# Reading a minibinder interface on a Moraxella atlantae deaminase

We begin with a helical minibinder of 87 residues, facing a deaminase from Moraxella atlantae.

Target sequence: MNFMQYAYEVSKQSTCLKRRVGCVVVKDNIVISIGFNHGYDEVCHCDMNNKNPHVLHAEEMALKDIDSADSIYVTYKPCDKCMLIIQSKGIKNVYYK

Starting design: QEELADDLYFKLLLLFSLYSHTIKDKKTRKEFKRALKRFKKRYRKIKRMSEKEKKELVEELARFLKRLRKKFKKAEKKAKKKKKKKK

The predicted pose of the binder on its target:
């Protein structure tokens, strides 16, 4: 199973009603962290307004305790905020569907 | 053997991410965290492992995953009991 397929398996853990997003973070050819969006609202991980902070994005969960990594695989395109977080960890390869 | 180790390692990461906080015993939680660290270190070298080493890793991952599932099943049972009482 490839890394994107693992990200899809992670997305199955999401309880989000609108969109289930899964994420895996890779360093040295192994998965070192995973994340999935969790929450109950209608907002996708990129559509949260500034006044609705109750959904944790898959990327945010996966990157919370990561200093650096090589690549990230996400089952849905990261928003601009998440892309900045990804870049801050020195991640050069971002794959999404 | 490599593909099987990949799947078992991933399942271990997933279970840990979902349920590690439900283990309230500090000693047990620390033990499992240490074991995960050791598996990550060994698994990083999987491309350089002999077939014998890969087989040993698979067996150890499977054994540890079984122990973890047992612990989390008990925690899940407690959570279901609480939900039934509140309904």
């Amino acid at each position: 199973m490839n890394f994107m397929q693992y990200a899809y398996e992670v997305s199955k853990q999401s309880t989000c009603l609108k969109r289930r997003v899964g994420c895996v973070v890779v360093k040295d050819n192994i998965v070192i962290s995973i994340g999935f969006n969790h929450g109950y609202d209608e907002v996708c991980h990129c559509d949260m307004n500034n006044k609705n902070p109750h959904v944790l994005h898959a990327e945010e969960m996966a990157l919370k305790d990561i200093d650096s990594a090589d690549s990230i695989y996400v089952t849905y395109k990261p928003c601009d905020k998440c892309m900045l977080i990804i870049q801050s960890k020195g991640i050069k390869n971002v794959y999404y569907k | 053997q490599e593909e099987l180790a990949d799947d078992l390692y991933f399942k271990l990461l997933l279970l840990f991410s979902l349920y590690s906080h439900t283990i309230k015993d500090k000693k047990t939680r620390k033990e499992f965290k240490r074991a995960l660290k050791r598996f990550k270190k060994r698994y990083r070298k999987i491309k350089r492992m002999s077939e014998k080493e890969k087989k040993e890793l698979v067996e150890e991952l499977a054994r540890f995953l079984k122990r973890l599932r047992k612990k989390f099943k008990k925690a899940e049972k407690k959570a279901k009991k609480k939900k039934k009482k509140k309904k």

Nothing here is measured at the bench: all structures and binding outcomes are computed predictions.

Helix 1 supplies most of the starting interface. Its F10 rests on target Y6, E9 and V10, while L13, L14, S17 and L18 spread over target V31, I34, Q13 and F36. D7 hydrogen-bonds to target Y6, and Y9 to the backbone of target V31. On helix 2, K40 hydrogen-bonds to the backbone of target I32, Y43 and R44 lie against target I30, and R44 forms a salt bridge with target D28.

Each design is compared with the template, meaning the best design so far. Residues belong to the binder unless marked as the target's.

## Helix 1 and the surface around target F36

Q: First, a quick check on F10Q with S17D: is the prediction a gain, a loss or a wash?

A: A wash, so the template stays. The binder adopts a different pose, with Q10 against target F36, away from the helical patch that F10 covers. D17 lacks serine's contact with target I34. With the whole binder repositioned, we learn little about either substitution.

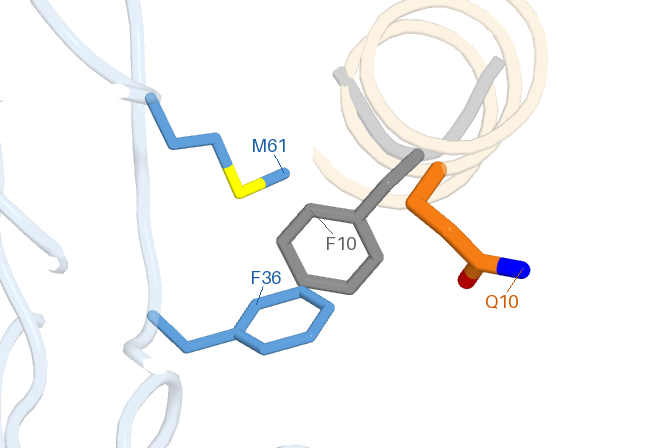
F10Q near target F36 and M61, with the old binder laid onto the new pose; in close-ups, old side chains are gray, new ones orange and target residues blue. These views use one predicted model apiece and draw its polar contacts as dashes; the description keeps to bonds found in a majority of the models.

Q: Before we order H21V with K24R, do we expect it to hurt binding?

A: No, it is predicted to help, and this becomes the template. H21 has no stable contact, whereas V21 settles against target F36 and H38. A compact hydrophobic group plausibly suits those rings. Position 24 holds no lasting contact either way. The pose also shifts, bringing L13 onto target I34 and drawing L18 off target Q13 and F36.

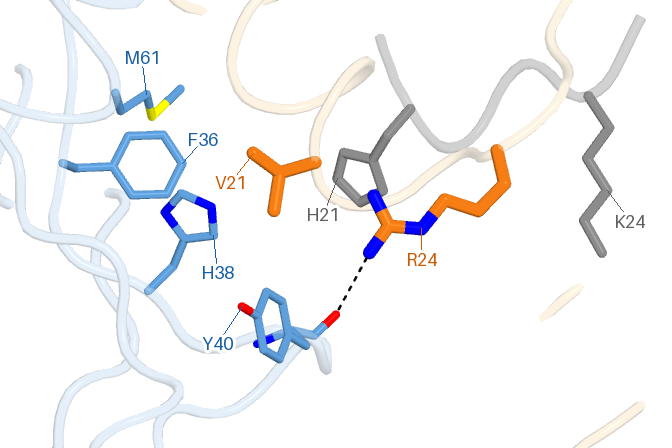
H21V and K24R with target F36, H38, Y40 and M61, the old binder laid onto the new pose.

Q: Suppose I claim that D6Q with S17G binds better than the template. Do the predictions agree?

A: They disagree; it is predicted to bind worse. Q6 presses on target Y6, which D6 only grazes. Glycine gives up serine's hydrogen bond to target Q13 and most of its contact with target I34. Y9 and K40 also lose their hydrogen bonds to the target backbone.

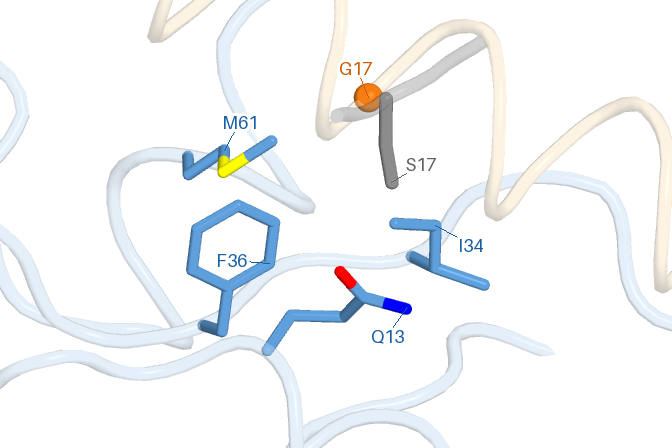
S17G beside target Q13, I34, F36 and M61.

Q: Is the combination S17G, R34K and A79R deleterious to modelled binding?

A: No, it is advantageous, and all three enter the template. R79 reaches from helix 3 to form a salt bridge with target E42, which alanine cannot do, and T22 meets that glutamate too. Position 34 makes no steady contact. Since G17 sheds the same contacts as before, I infer that the new charge pair helps and that D6Q may explain the previous loss.

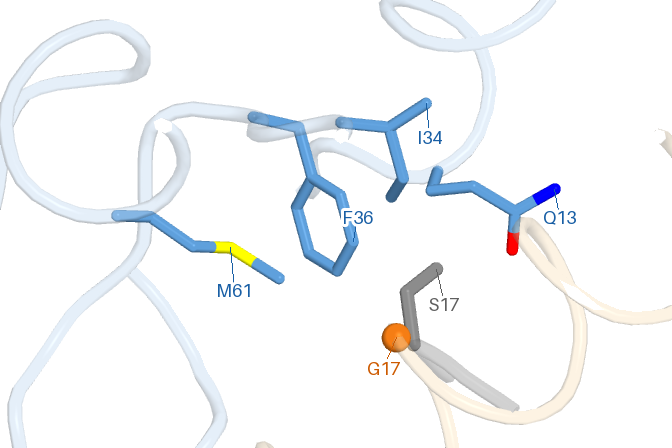
S17G with target Q13, I34, F36 and M61 around it.

## The two ends of the interface

Q: What binding outcome do you expect from Y9F, V21H and R44W together?

A: Likely a large impairment relative to the template. F9 lacks the hydroxyl that bonds to target V31. H21 keeps target H38 but loses valine's packing on target F36 and M61. W44 trades the salt bridge with target D28 for a hydrogen bond. Contacts from T22 and R24 also vanish, so several losses may add up.

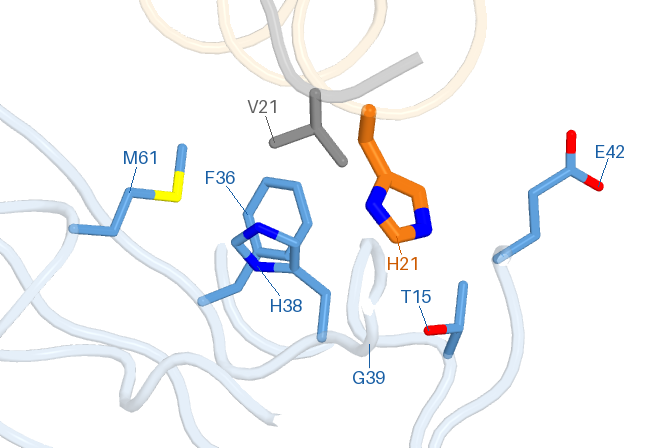
V21H among target T15, F36, H38, G39, E42 and M61.

Q: Is the binder predicted to be worse after R24E and R44W?

A: Yes, it is computed to bind worse. In this template R24 donates a hydrogen bond to the backbone of target Y40, which glutamate cannot replace. W44 lies across target K27, I30 and I32 but forfeits the salt bridge. T22 and K40 also lose packing. Added aromatic surface apparently fails to repay these losses.

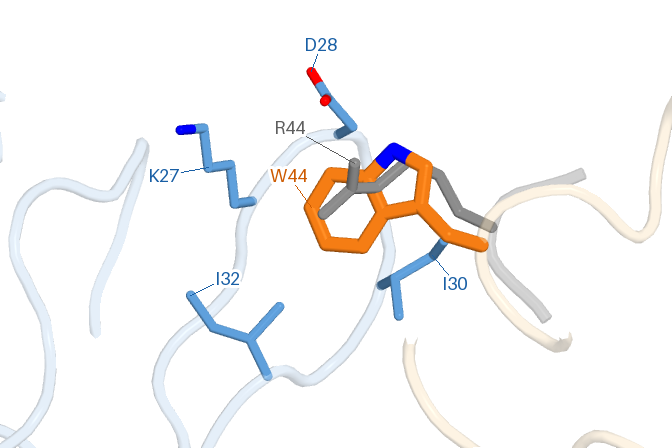
R44W near target K27, D28, I30 and I32.

## The middle of helix 1 and its surroundings

Q: Take F10I with L13F: a modelled gain, loss or wash?

A: A loss. I10 keeps target Y6 and reaches target V31, but leaves target E9 and V10. The larger F13 spreads along the target strand from V31 to I34, while V21 loses target M61. Broader contact at one position may disturb the fit farther along the helix.

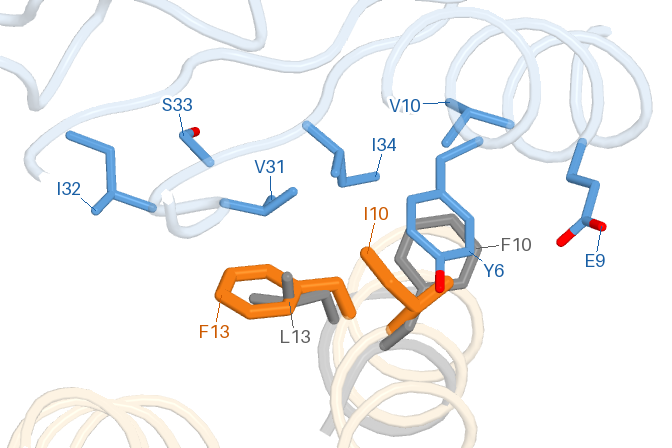
F10I and L13F with target Y6, E9, V10 and V31 through I34.

Q: Would F10M, L18A and Y43R be expected to hurt binding?

A: Yes, predicted binding suffers greatly. M10, like isoleucine, swaps target E9 and V10 for target V31. A18 gains a backbone hydrogen bond to target Q13, and R43 still lies on target I30. Removing two aromatic rings from largely hydrophobic patches may be costly, though the contacts hardly explain so large a drop.

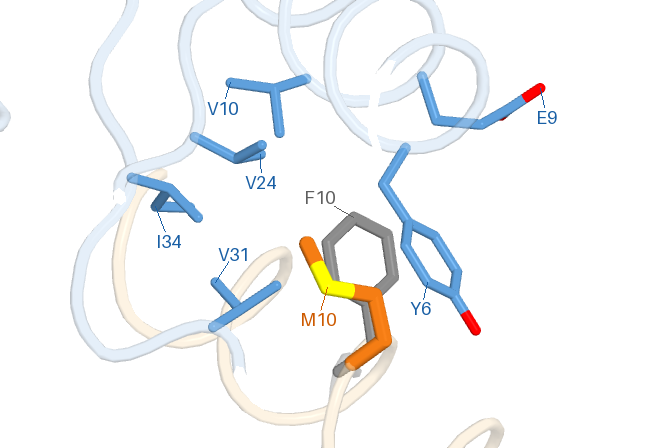
F10M near target Y6, E9, V10, V24, V31 and I34.

Q: My next claim is that L12S, L15V and K87Q improve binding. Agree or disagree?

A: Agree: the design is predicted to bind better, and it becomes the template. None of these positions holds a steady target contact before or after, and T22 loses its touch on target E42. The contacts do not explain this gain.

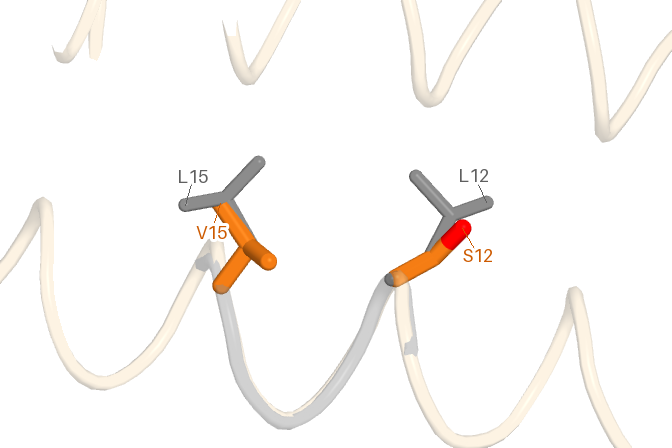
L12S and L15V, with no target residue close enough to draw.

## Position 18 and the surrounding contacts

Q: Are Y9F, L18R and K83L together deleterious to predicted binding?

A: No, they are about neutral, and the template stays. R18 hydrogen-bonds to the backbone of target Q13, which leucine only brushes. Against that, Y9 and K40 lose their hydrogen bonds, L83 cannot keep lysine's salt bridge with target E42, and R44 approaches the like-charged target K27. Those lost bonds seem dispensable here, or else are offset.

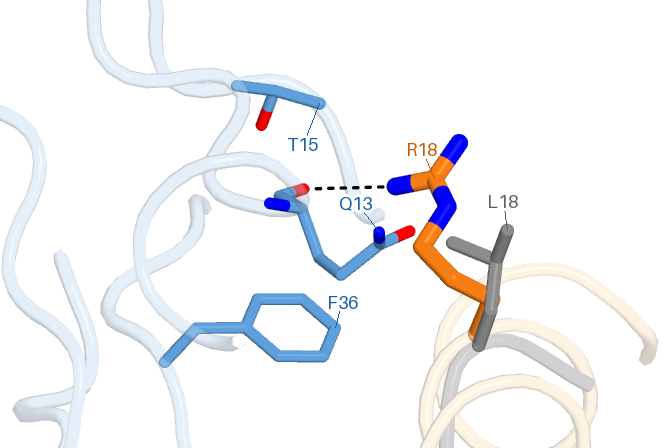
L18R beside target Q13, T15 and F36.

Q: Give me the expected outcome for L13A, L18I and K83Q.

A: Likely severely impaired. No reliable pose emerges, so we can only reason from the template. There, L13 covers target V31 and I34, which alanine is probably too short to do. The salt bridge from K83 has just proved expendable in one setting, leaving L13A and L18I as the stronger suspects.

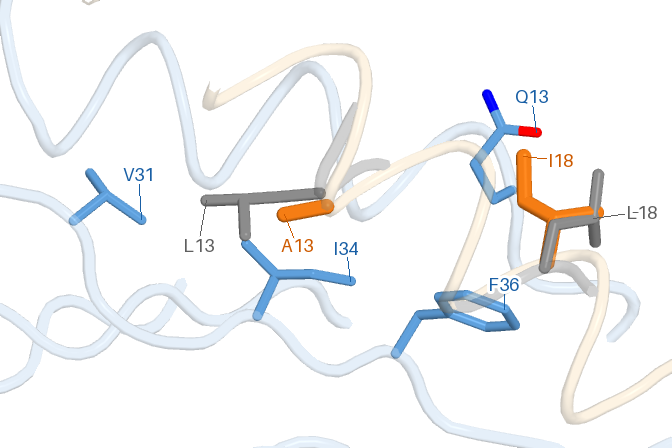
L13A and L18I with target Q13, V31, I34 and F36.

Q: Do L18G, K33D and K40Q make a worse binder in the model?

A: No, predicted binding is about the same, and we keep the template. G18, like leucine, only skims target Q13 and F36. D33 loses the salt bridge with target D65, while L14 gains a backbone hydrogen bond to target Q13. Q40 preserves both lysine's packing and its hydrogen bond at target I32, suggesting that a neutral donor can serve there.

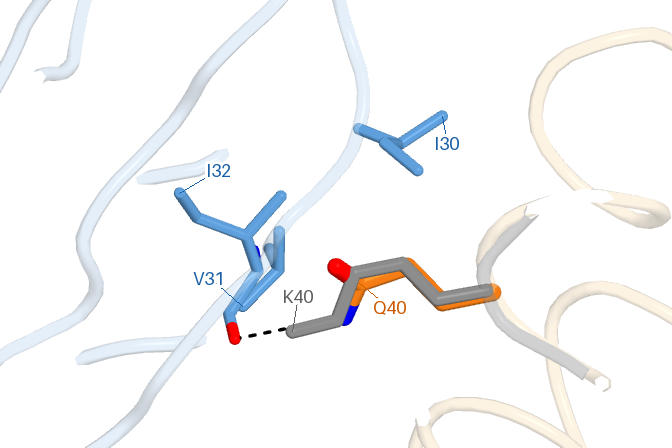
K40Q beside target I30, V31 and I32.

## Helix 1 against the target helix

Q: How about F10Y, L13F and K33Y: is the forecast a gain, a loss or a wash?

A: A loss. Y10 adds a backbone hydrogen bond to target Y6 but, like isoleucine and methionine, exchanges target E9 and V10 for target V31. F13 lies along target I32 to I34, losing target V31. Y33 touches target D65 without a charge pair. Both designs containing F13 fare worse, but both also replace F10, so we cannot separate the two.

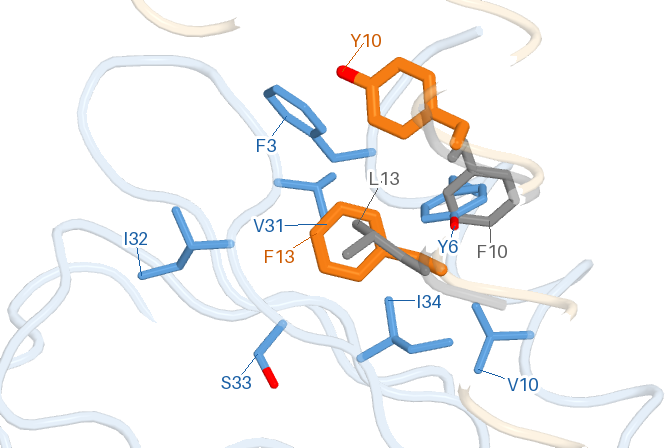
F10Y and L13F with target F3, Y6, V10 and V31 through I34.

Q: Before L14H, L18I and R79Y go on an order sheet, should we expect binding to suffer?

A: Yes, the predicted loss is large, and the model cannot place the binder with confidence. In the template, L14 sits on target V10, a greasy partner that may suit histidine poorly. Tyrosine cannot reproduce R79's salt bridge with target E42. L18I also appears in our earlier unplaced design, so any of the three could contribute.

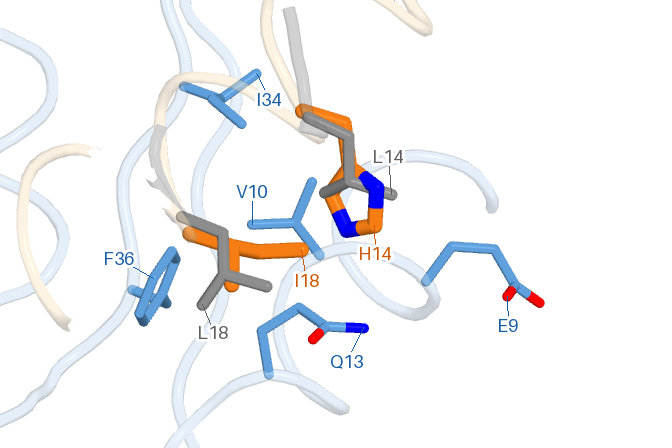
L14H and L18I near target E9, V10, Q13, I34 and F36.

Q: Someone claims that L14Y with Y43F binds better. Does the model agree?

A: No, it predicts far worse binding, with no trustworthy pose. F43 retains the ring that tyrosine lays on target I30, making it the milder chemical change. I suspect that a bulky, partly polar ring fits poorly where L14 meets target V10, as with histidine, although neither is tested alone.

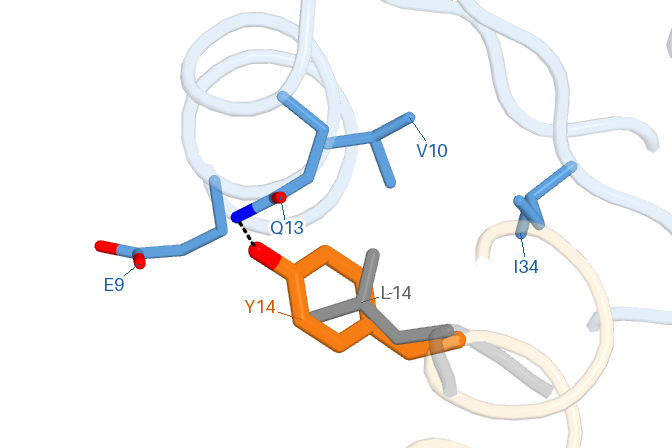
L14Y near target E9, V10, Q13 and I34.

## The edges of the helix 1 footprint

Q: Is D6Q with L18R expected to be deleterious?

A: Yes, predicted binding falls. R18 again bonds to the backbone of target Q13, and Q6 hydrogen-bonds to target Y6, which aspartate only skims. Meanwhile Y9 and K40 lose their hydrogen bonds, and R44 moves toward target K27. The earlier R18 design shares these losses yet holds level, so suspicion falls on D6Q without the contacts explaining why.

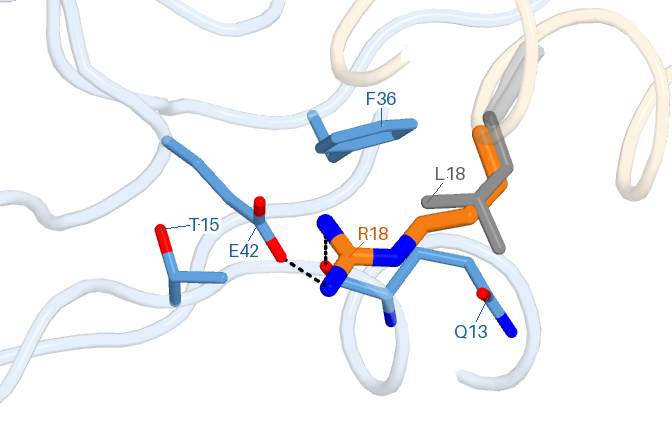
L18R with target Q13, T15, F36 and E42.

Q: What outcome would you forecast for D6Q, L18A and Y43W?

A: Likely much weaker binding. Q6 and A18 make only glancing contacts, much like their predecessors, and W43 still rests on target I30. As in every D6Q design, the hydrogen bonds from Y9 and K40 disappear. L18A has now twice accompanied a change at Y43 in a large loss, so their effects remain entangled.

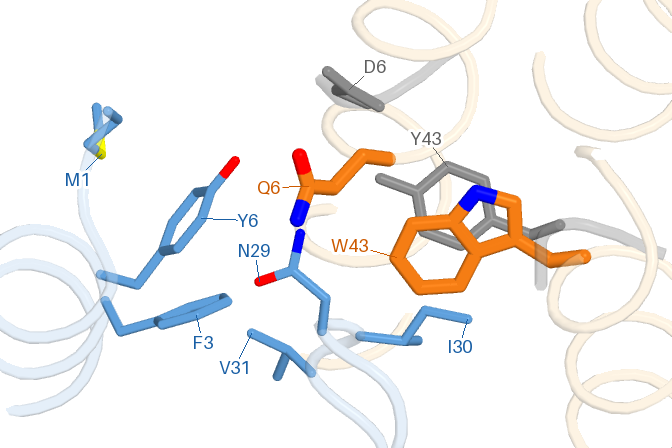
D6Q and Y43W with target M1, F3, Y6, N29, I30 and V31.

## What this target asks of a binder

The best design carries L12S, L15V, S17G, H21V, K24R, R34K, A79R and K87Q. It is predicted to bind far better than the start, through a confidently modelled interface.

Final design: QEELADDLYFKSLLVFGLYSVTIRDKKTRKEFKKALKRFKKRYRKIKRMSEKEKKELVEELARFLKRLRKKFKKAEKKRKKKKKKKQ

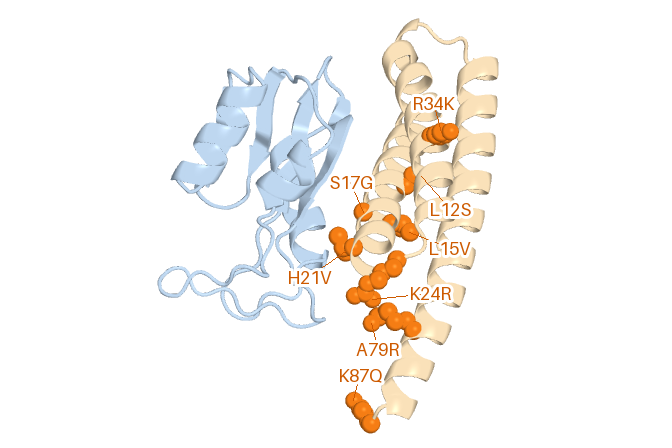
The whole final complex, target pale blue and binder pale orange, with side chains that differ from the start as orange spheres.

The predictions favor a hydrophobic stripe on helix 1: phenylalanine at 10 over target Y6, E9 and V10, leucine at 13 on target V31 and I34, leucine at 14 on target V10, and compact valine at 21 against target F36, H38 and M61. On helix 2 they favor tyrosine at 43, against target I30.

Around that core, they favor arginine at 44 and 79, pairing with target D28 and E42, and arginine over glutamate at 24. Y9 and K40 donate hydrogen bonds to the target strand, and glutamine can do that job at 40. Those bonds, and the salt bridges from K33 and K83, can be lost in designs that hold level.

The predictions argue against alanine or phenylalanine at 13, polar rings at 14, isoleucine or alanine at 18, glutamine at 6 and tryptophan at 44. Because substitutions always come in groups, each warning is an inference, and a new contact alone is no assurance of better predicted binding.